# Nanobody recognition of a VbhA domain

The target was an antitoxin VbhA domain-containing protein from Alphaproteobacteria.

Target sequence: MPPTPRPAISNEERSRREQEVGFARGSVHFKGGVLSEAVEQLSARYVGGEIDSDELTAAILVAESTRTTAITR

Starting nanobody, numbered sequentially rather than by an antibody scheme: QLQLVESGGGLVQAGGSLRLSCTASGSSDVMGWFRQGPGKEREFVASIRWSTGRTYYVDSVKGRFTISRDNAKNTLYLQMNSLKSEDTAVYYCAASDSKIPFGMDHWGKGTRVTVSS

The two are predicted to dock like this:
Amino acid sequence: MPPTPRPAISNEERSRREQEVGFARGSVHFKGGVLSEAVEQLSARYVGGEIDSDELTAAILVAESTRTTAITR
Amino acid sequence: QLQLVESGGGLVQAGGSLRLSCTASGSSDVMGWFRQGPGKEREFVASIRWSTGRTYYVDSVKGRFTISRDNAKNTLYLQMNSLKSEDTAVYYCAASDSKIPFGMDHWGKGTRVTVSS
Repeated sequence: MPPTPRPAISNEERSRREQEVGFARGSVHFKGGVLSEAVEQLSARYVGGEIDSDELTAAILVAESTRTTAITR
Repeated sequence: QLQLVESGGGLVQAGGSLRLSCTASGSSDVMGWFRQGPGKEREFVASIRWSTGRTYYVDSVKGRFTISRDNAKNTLYLQMNSLKSEDTAVYYCAASDSKIPFGMDHWGKGTRVTVSS
């Protein structure tokens, strides 16, 4: 188990982040897409407090830039 | 419906500079530039979060390109310096409806940049 303790975000903030990611995932699903495993892993790091929203956003945009056209159904 | 209109593309010699503009009809917190070169897939270039001013760049353009926004004009800019032939592409302005964009929701039609040697 590779525990790198990070400064904890509050339980309230973790819940807010989980709801935020869930809403955004739902939007993708309504448009006929699905999040890749890589994006789901990045989202989990955000919910867990490992990265902030700007870091998450940049990583997603880089990872998913070419898929935007391919995943619209 | 948020509309994005790019301008500023053109033909420029290698080593030269161009500034692209993107005028938006409404507001969005996350905006950015993407590009698609001949025979290539579209790729991320740069993004900005308006509320924080935080910017991100793909490694190939770091130190050469600067993304910025003029709130009064509701305009996003991409200053491109030290241009190289591999920067030849159609550049697209994009914006998200979400604070966490799992993709961009609005796209401009693009502006063509050709870098000649």

All structures and outcomes described here came from prediction, and none was measured.

## The binder's loops and the target's helices

The first step changed binder aspartate 29, a CDR1 residue with no steady target contact, to tyrosine. Computed binding was essentially unaltered, and the starting design remained the running best. Tyr29 found no lasting partner either, which suggested that the position lay outside the interface.

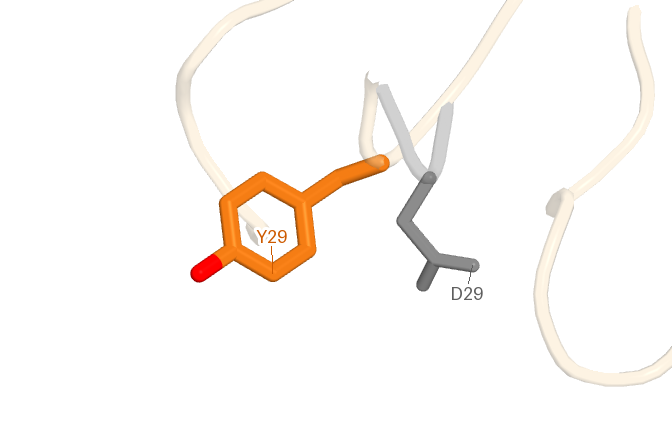
Aspartate 29 to tyrosine, with the old side chain gray and the new one orange; target residues, blue in close-ups, were too distant to be drawn. In every panel, a dashed line is a polar contact in that particular model; a bond that most other predictions lack is treated as absent in the text.

The next step changed arginine 49 to tyrosine and lysine 99 to proline. In CDR2, Arg49 had formed a salt bridge with target Asp54 and a hydrogen bond to Thr57; in CDR3, Lys99 had grazed target Glu20 and Thr57. The prediction classed the mutant as strongly affinity-reducing. No reliable pose emerged, but losing the charge pair or constraining CDR3 with proline could have been responsible.

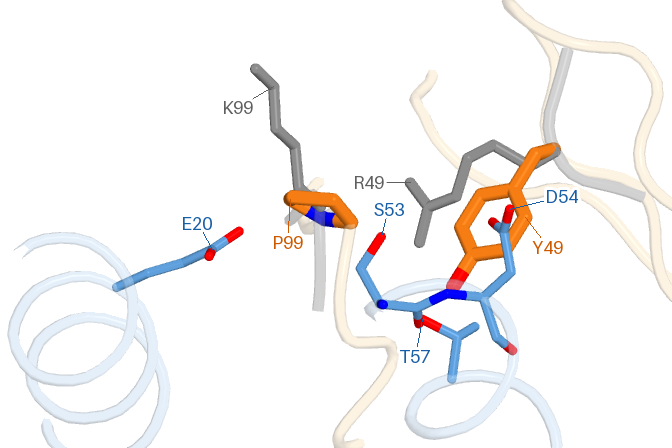
Arginine 49 to tyrosine and lysine 99 to proline, overlaid on the earlier pose beside target Glu20, Asp54 and Thr57.

Lysine 99 to tyrosine was then paired with isoleucine 100 to asparagine. Beside the lightly engaged Lys99, Ile100 had rested against target Glu20, Tyr46 and Leu56. The pair was a predicted loss for binding. The binder's placement became uncertain, although a polar amide was plausibly a poor substitute for a packed hydrocarbon side chain.

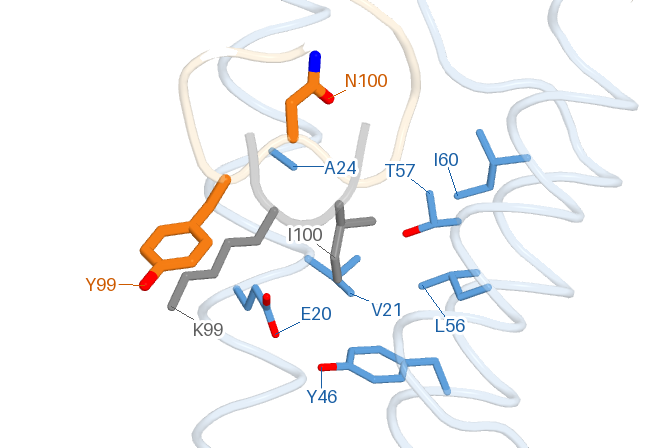
Lysine 99 to tyrosine and isoleucine 100 to asparagine, overlaid on the earlier pose near target Glu20, Tyr46 and Leu56.

A broader step changed valine 30 to phenylalanine, and proline 101, methionine 104 and aspartate 105 each to leucine. Val30 and Pro101 had touched target Thr57, Pro101 and Met104 had met target Leu61, and Asp105 had paired with target Lys31. Given these mutations, the binder was expected to bind far worse. Without a dependable pose, crowding, altered loop shape and the lost salt bridge could not be told apart.

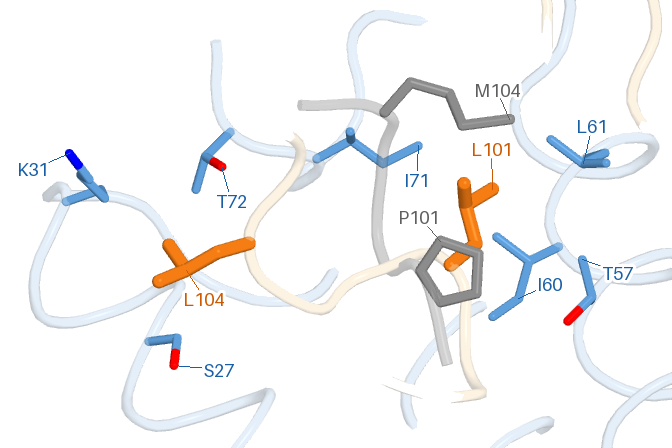
Proline 101 and methionine 104 each to leucine, near target Lys31, Thr57 and Leu61.

## The target helix around Glu20 and Phe23

Threonine 55 to alanine, serine 98 to phenylalanine, lysine 99 to arginine and methionine 104 to phenylalanine came together. Thr55 and Ser98 had lacked steady contacts, Lys99 had brushed target Glu20 and Thr57, and Met104 had leaned on target Leu61. The computed verdict was a gain, and this design became the running best.

In a shifted pose, Phe98 covered target Phe23, Ala24 and Ser27, and Arg99 formed a salt bridge with target Glu20. Phe104 stayed against target Leu61, while Ala55 remained unengaged. Binder Tyr56 gained a hydrogen bond to target Asp54, and binder Arg49 lost its bridge to that residue. The new aromatic packing and charge pair probably helped, though no mutation was isolated.

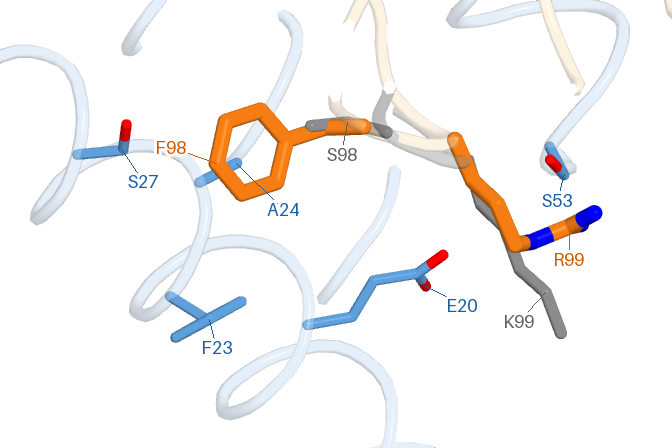
Serine 98 to phenylalanine and lysine 99 to arginine, with target Glu20, Phe23, Ala24 and Ser27.

The following step changed alanine 55 to threonine, phenylalanine 98 to aspartate, arginine 99 to lysine and proline 101 to isoleucine. Ala55 had been free of contacts, Phe98 and Arg99 had held the target's Glu20 helix, and Pro101 had met target Thr57 and Leu61. Much weaker binding was computed, with no trustworthy pose. One possible cause was the cost of placing a carboxylate against a largely nonpolar patch.

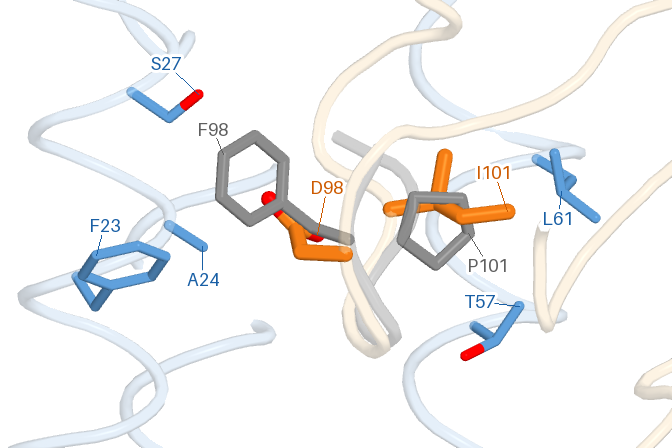
Phenylalanine 98 to aspartate and proline 101 to isoleucine, with target Phe23, Ala24, Thr57 and Leu61.

## CDR3 beside target Ile60 and Leu61

Proline 101 to tyrosine was combined with phenylalanine 102 to leucine. Pro101 had lain on target Thr57 and Leu61. Phe102 had sat among target Val21, Ala24, Arg25, Leu35, Val39 and Ile60, with a backbone hydrogen bond to target Thr69. The mutant was predicted to be strongly affinity-reducing. It could not be placed with confidence; leucine may have underfilled the pocket, but the two effects were confounded.

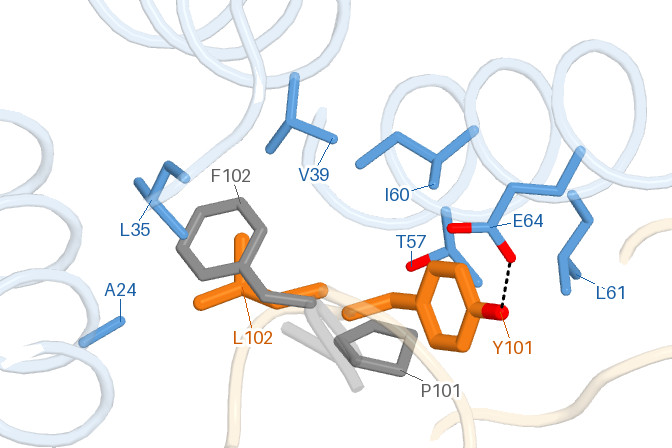
Proline 101 to tyrosine and phenylalanine 102 to leucine, with target Leu35, Val39, Ile60 and Leu61.

Proline 101 to tyrosine was next made alone, replacing the ring that touched target Thr57 and Leu61. It was a loss for modelled binding. Tyr101 kept both contacts and added target Ile60, and binder Arg49 regained its salt bridge. However, binder Tyr56 lost its hydrogen bond to target Asp54 and its packing against Thr57 and Leu61. Accommodating the larger ring seemed to carry a cost elsewhere.

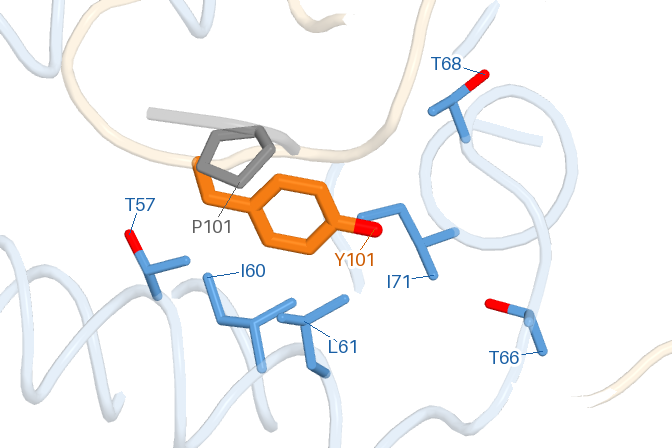
Proline 101 to tyrosine, with target Thr57, Ile60 and Leu61.

Serine 47 to methionine, at the edge of CDR2, accompanied phenylalanine 104 to aspartate. Both old residues had met target Leu61, Ser47 only faintly. So altered, the binder was expected to bind worse. The pose moved, Met47 settled against target Leu61, and Asp104 held no steady contact. Binder Ile100 and Phe102 also lost some packing partners, suggesting that the disturbance spread along CDR3.

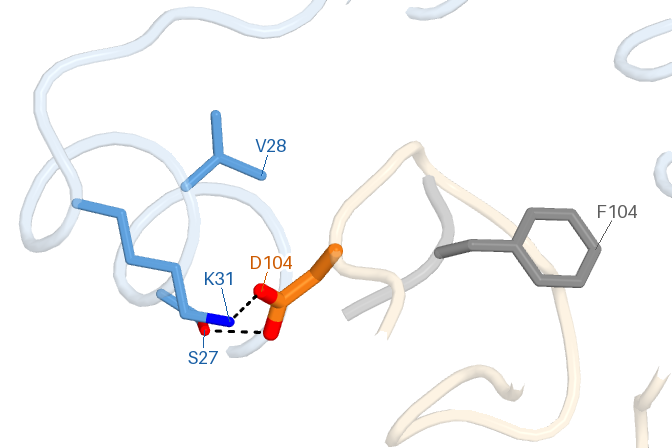
Phenylalanine 104 to aspartate, with the old binder overlaid on the new pose near target Ser27, Val28 and Lys31.

## Between target Glu20 and Asp54

Another step changed arginine 54 to tyrosine, tyrosine 56 to glutamine, arginine 99 to serine and isoleucine 100 to arginine. The binder's Arg54 and Arg99 had paired with target Asp54 and Glu20, respectively. Tyr56 had lain along the target's Asp54 helix, and Ile100 against target Glu20, Val21 and Leu56. The predicted verdict was a large loss. No pose was convincing, perhaps because salt bridges vanished while a charge entered a mostly nonpolar site.

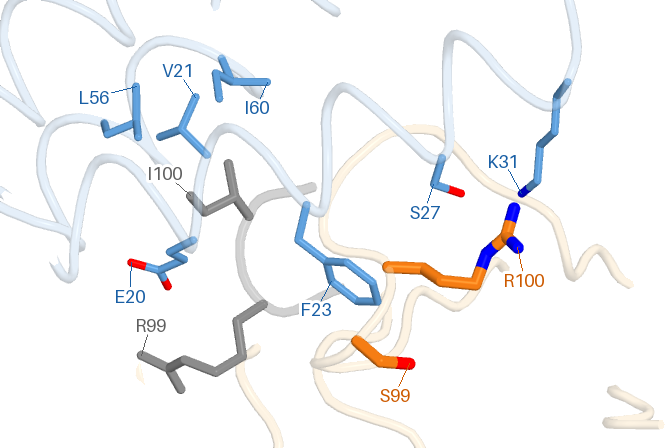
Arginine 99 to serine and isoleucine 100 to arginine, overlaid on the earlier pose near target Glu20, Val21 and Leu56.

Phenylalanine 98 to serine was tried with phenylalanine 102 to leucine. The first ring had covered target Phe23, Ala24 and Ser27, and the second had occupied the pocket by target Leu35, Val39 and Ile60. Computed binding was far weaker. The geometry was unresolved, but both replacements offered less nonpolar surface to bury, a likely handicap.

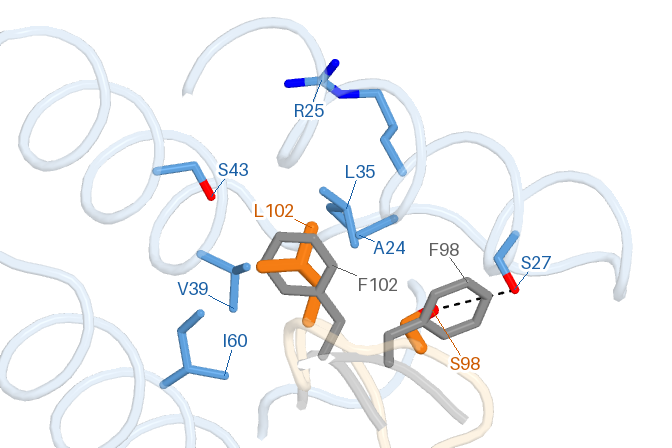
Phenylalanine 98 to serine and phenylalanine 102 to leucine, with target Ala24, Ser27, Leu35 and Ile60.

Arginine 54 to glutamate and arginine 99 to lysine altered the binder's salt-bridge partners for target Asp54 and Glu20. The predicted classification was affinity-reducing. In a shifted pose, binder Glu54 lay close to the like-charged target Asp54, and Lys99 merely skimmed target Thr57. Repulsion and lost pairing probably both contributed; keeping a positive charge at 99 did not preserve its bridge.

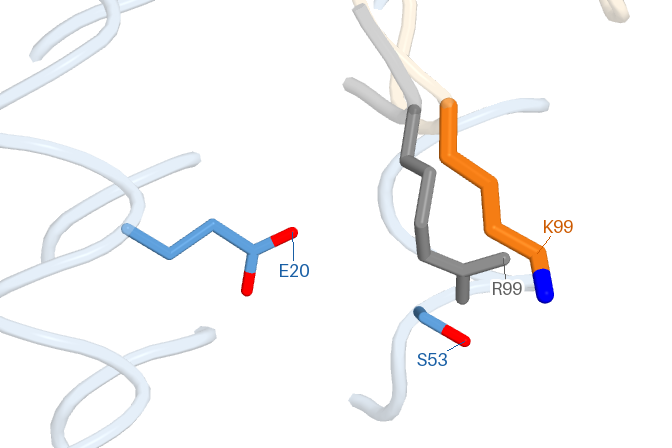
Arginine 99 to lysine, with target Glu20 and Ser53.

## The target helix bearing Thr57

Proline 101 to tyrosine was then combined with phenylalanine 104 to methionine. Both old residues had touched target Leu61, and Pro101 also Thr57. The pair was a predicted gain for binding and was carried forward as the running best.

The pose shifted, and Tyr101 lay along target Thr57, Ile60, Leu61 and Glu64, forming a hydrogen bond to Glu64. Met104 had no steady contact. As with the tyrosine alone, binder Arg49 regained its salt bridge and binder Tyr56 lost contacts. Since Tyr101 had been unfavorable alongside Phe104, the flexible methionine may have allowed it to settle within reach of target Glu64.

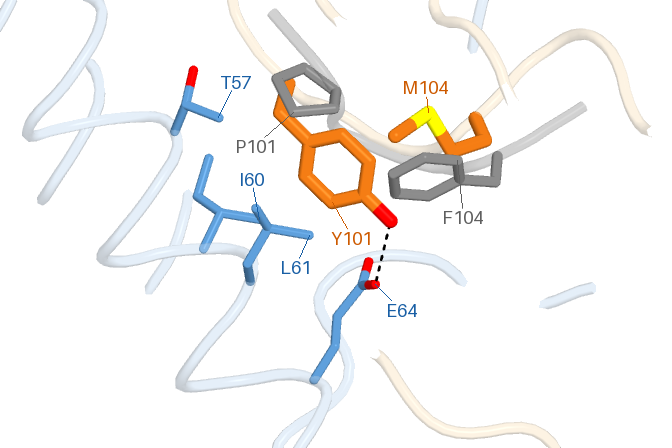
Proline 101 to tyrosine and phenylalanine 104 to methionine, with target Thr57, Ile60, Leu61 and Glu64.

Valine 30 to isoleucine lengthened a CDR1 side chain that had only grazed target Thr57. With this mutation the binder was expected to bind better, and it became the running best. Ile30 still made only glancing contact, and binder Arg49 lost its hydrogen bond to target Thr57. The contacts did not explain the gain.

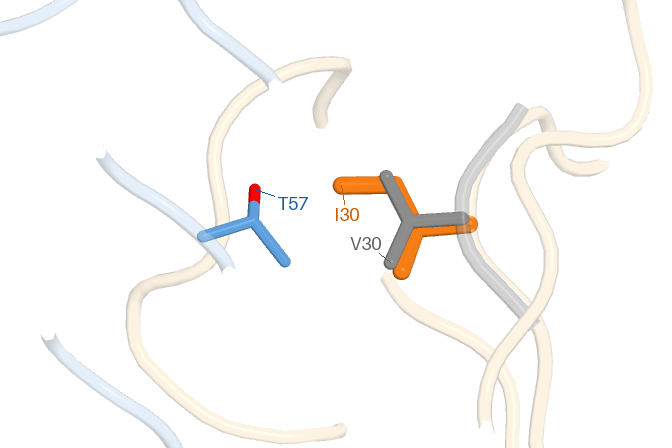
Valine 30 to isoleucine, with target Thr57.

## The pocket around binder Phe102 and its rim

Arginine 49 and phenylalanine 98 were each changed to isoleucine, together with glycine 103 to proline and aspartate 105 to glycine. Arg49 had engaged target Ser53 and Asp54, and Phe98 the target's Phe23 patch. Gly103 had brushed target Glu64 and Ile71, while Asp105 had paired with target Lys31. The computed verdict was a large loss. No reliable arrangement was found, and lost charge pairs, reduced packing or a reshaped backbone could each have mattered.

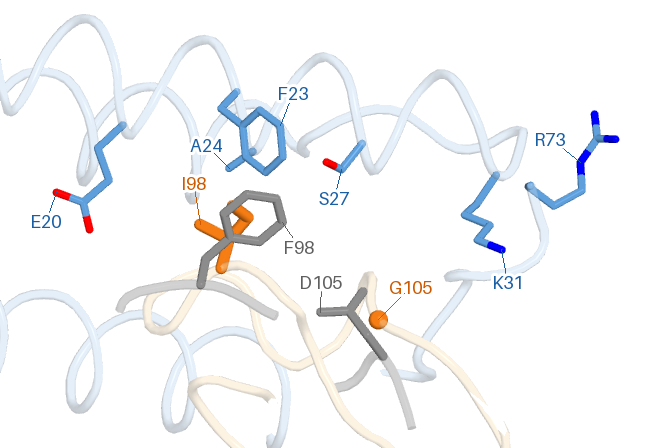
Phenylalanine 98 to isoleucine and aspartate 105 to glycine, with target Phe23, Ser27 and Lys31.

Phenylalanine 102 to leucine was then made alone. The ring had contacted target Val21, Ala24, Arg25, Val28, Leu35, Val39 and Ile60, and a backbone hydrogen bond had linked the residue to target Arg73. Much weaker binding was computed. Leu102 retained only target Ala24 and Leu35, implying that hydrophobicity was insufficient and that the pocket called for the ring's size and shape.

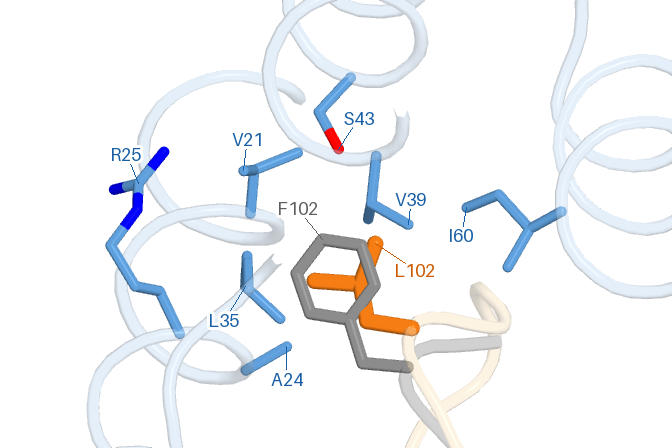
Phenylalanine 102 to leucine, with target Val21, Ala24, Leu35, Val39 and Ile60.

A further step changed arginine 54 to tyrosine, phenylalanine 102 to isoleucine, glycine 103 to valine and aspartate 105 to glutamine. Arg54 and Asp105 had bridged to target Asp54 and Lys31, Phe102 had filled the pocket, and Gly103 had skimmed target Glu64 and Ile71. The prediction classed this mutant as strongly affinity-reducing. Its pose was indeterminate, although poorer pocket filling and the removal of charge pairs were reasonable explanations.

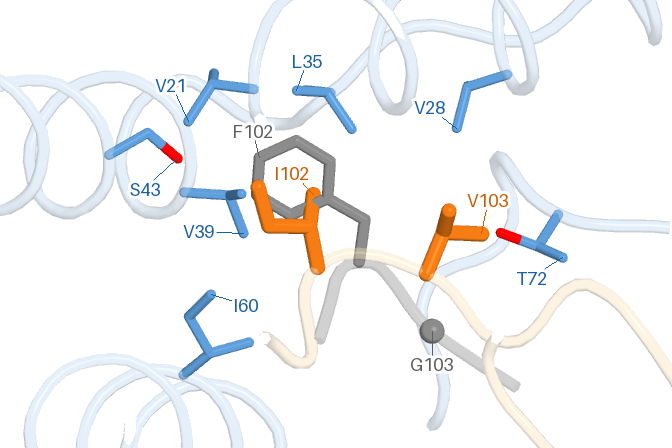
Phenylalanine 102 to isoleucine and glycine 103 to valine, with target Val28, Leu35, Val39 and Ile60.

Phenylalanine 98 to methionine was paired with tyrosine 101 to phenylalanine. Phe98 had covered target Phe23, Ala24 and Ser27, while Tyr101 had lain along the Thr57 helix and hydrogen-bonded to target Glu64. The pair was a large loss for predicted binding. Met98 held only target Ala24, and Phe101 kept target Thr57, Ile60 and Leu61 but lost Glu64. The pose shifted, and binder Arg49 parted from target Asp54. Either the missing ring or the missing hydroxyl could have dominated.

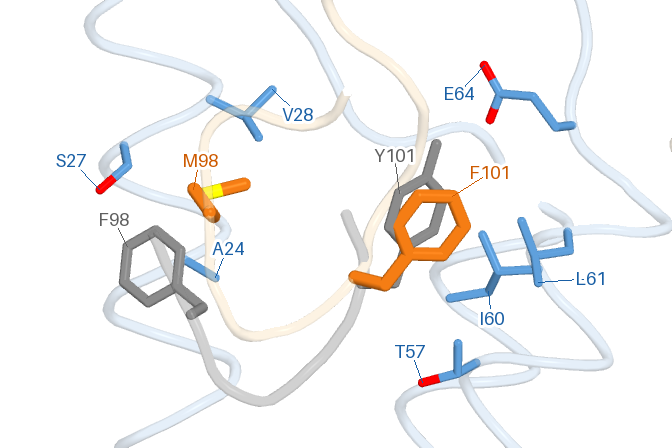
Phenylalanine 98 to methionine and tyrosine 101 to phenylalanine, with target Ala24, Thr57, Leu61 and Glu64.

## The interface as a whole

The overall best design carried valine 30 to isoleucine, threonine 55 to alanine, serine 98 to phenylalanine, lysine 99 to arginine and proline 101 to tyrosine. It was predicted to bind far better than the starting nanobody, with a confidently modelled interface.

Final sequence: QLQLVESGGGLVQAGGSLRLSCTASGSSDIMGWFRQGPGKEREFVASIRWSTGRAYYVDSVKGRFTISRDNAKNTLYLQMNSLKSEDTAVYYCAASDFRIYFGMDHWGKGTRVTVSS

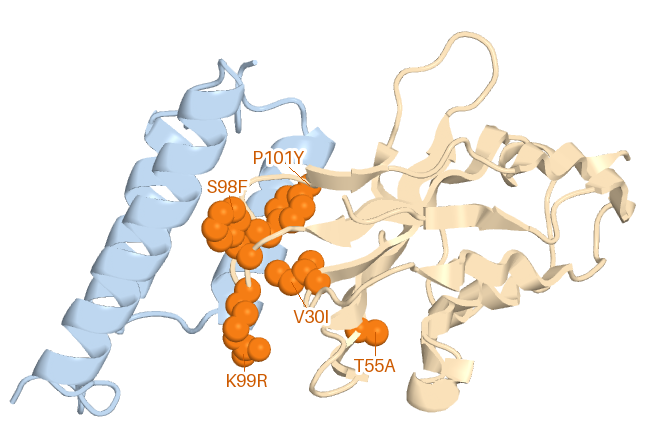
The final complex, with the target pale blue, the binder pale orange and side chains that differed from the start as orange spheres.

The predictions favored a binder whose CDR3 presented large nonpolar side chains to the target's helices. Phe102, in the pocket lined by target Leu35, Val39 and Ile60, had the clearest individual support. Combined mutations pointed to an aromatic ring at 98 over target Phe23 and an aliphatic residue at 100 against target Tyr46 and Leu56. Tyrosine at 101, reaching target Glu64, was favored with methionine at 104 but not with phenylalanine. Isoleucine was preferred at 30 for no evident structural reason.

Around this core, the favored design matched charges: binder Arg49 and Arg54 with target Asp54, binder Asp97 and Asp105 with target Lys31, and binder Glu41 with target Arg67. Binder Arg99 was retained, although its earlier salt bridge was not among the final contacts. The predictions argued against a smaller side chain at 102 and, less directly, against polar replacements at 98 or 100, an acid facing target Asp54, and removal of the flanking salt bridges.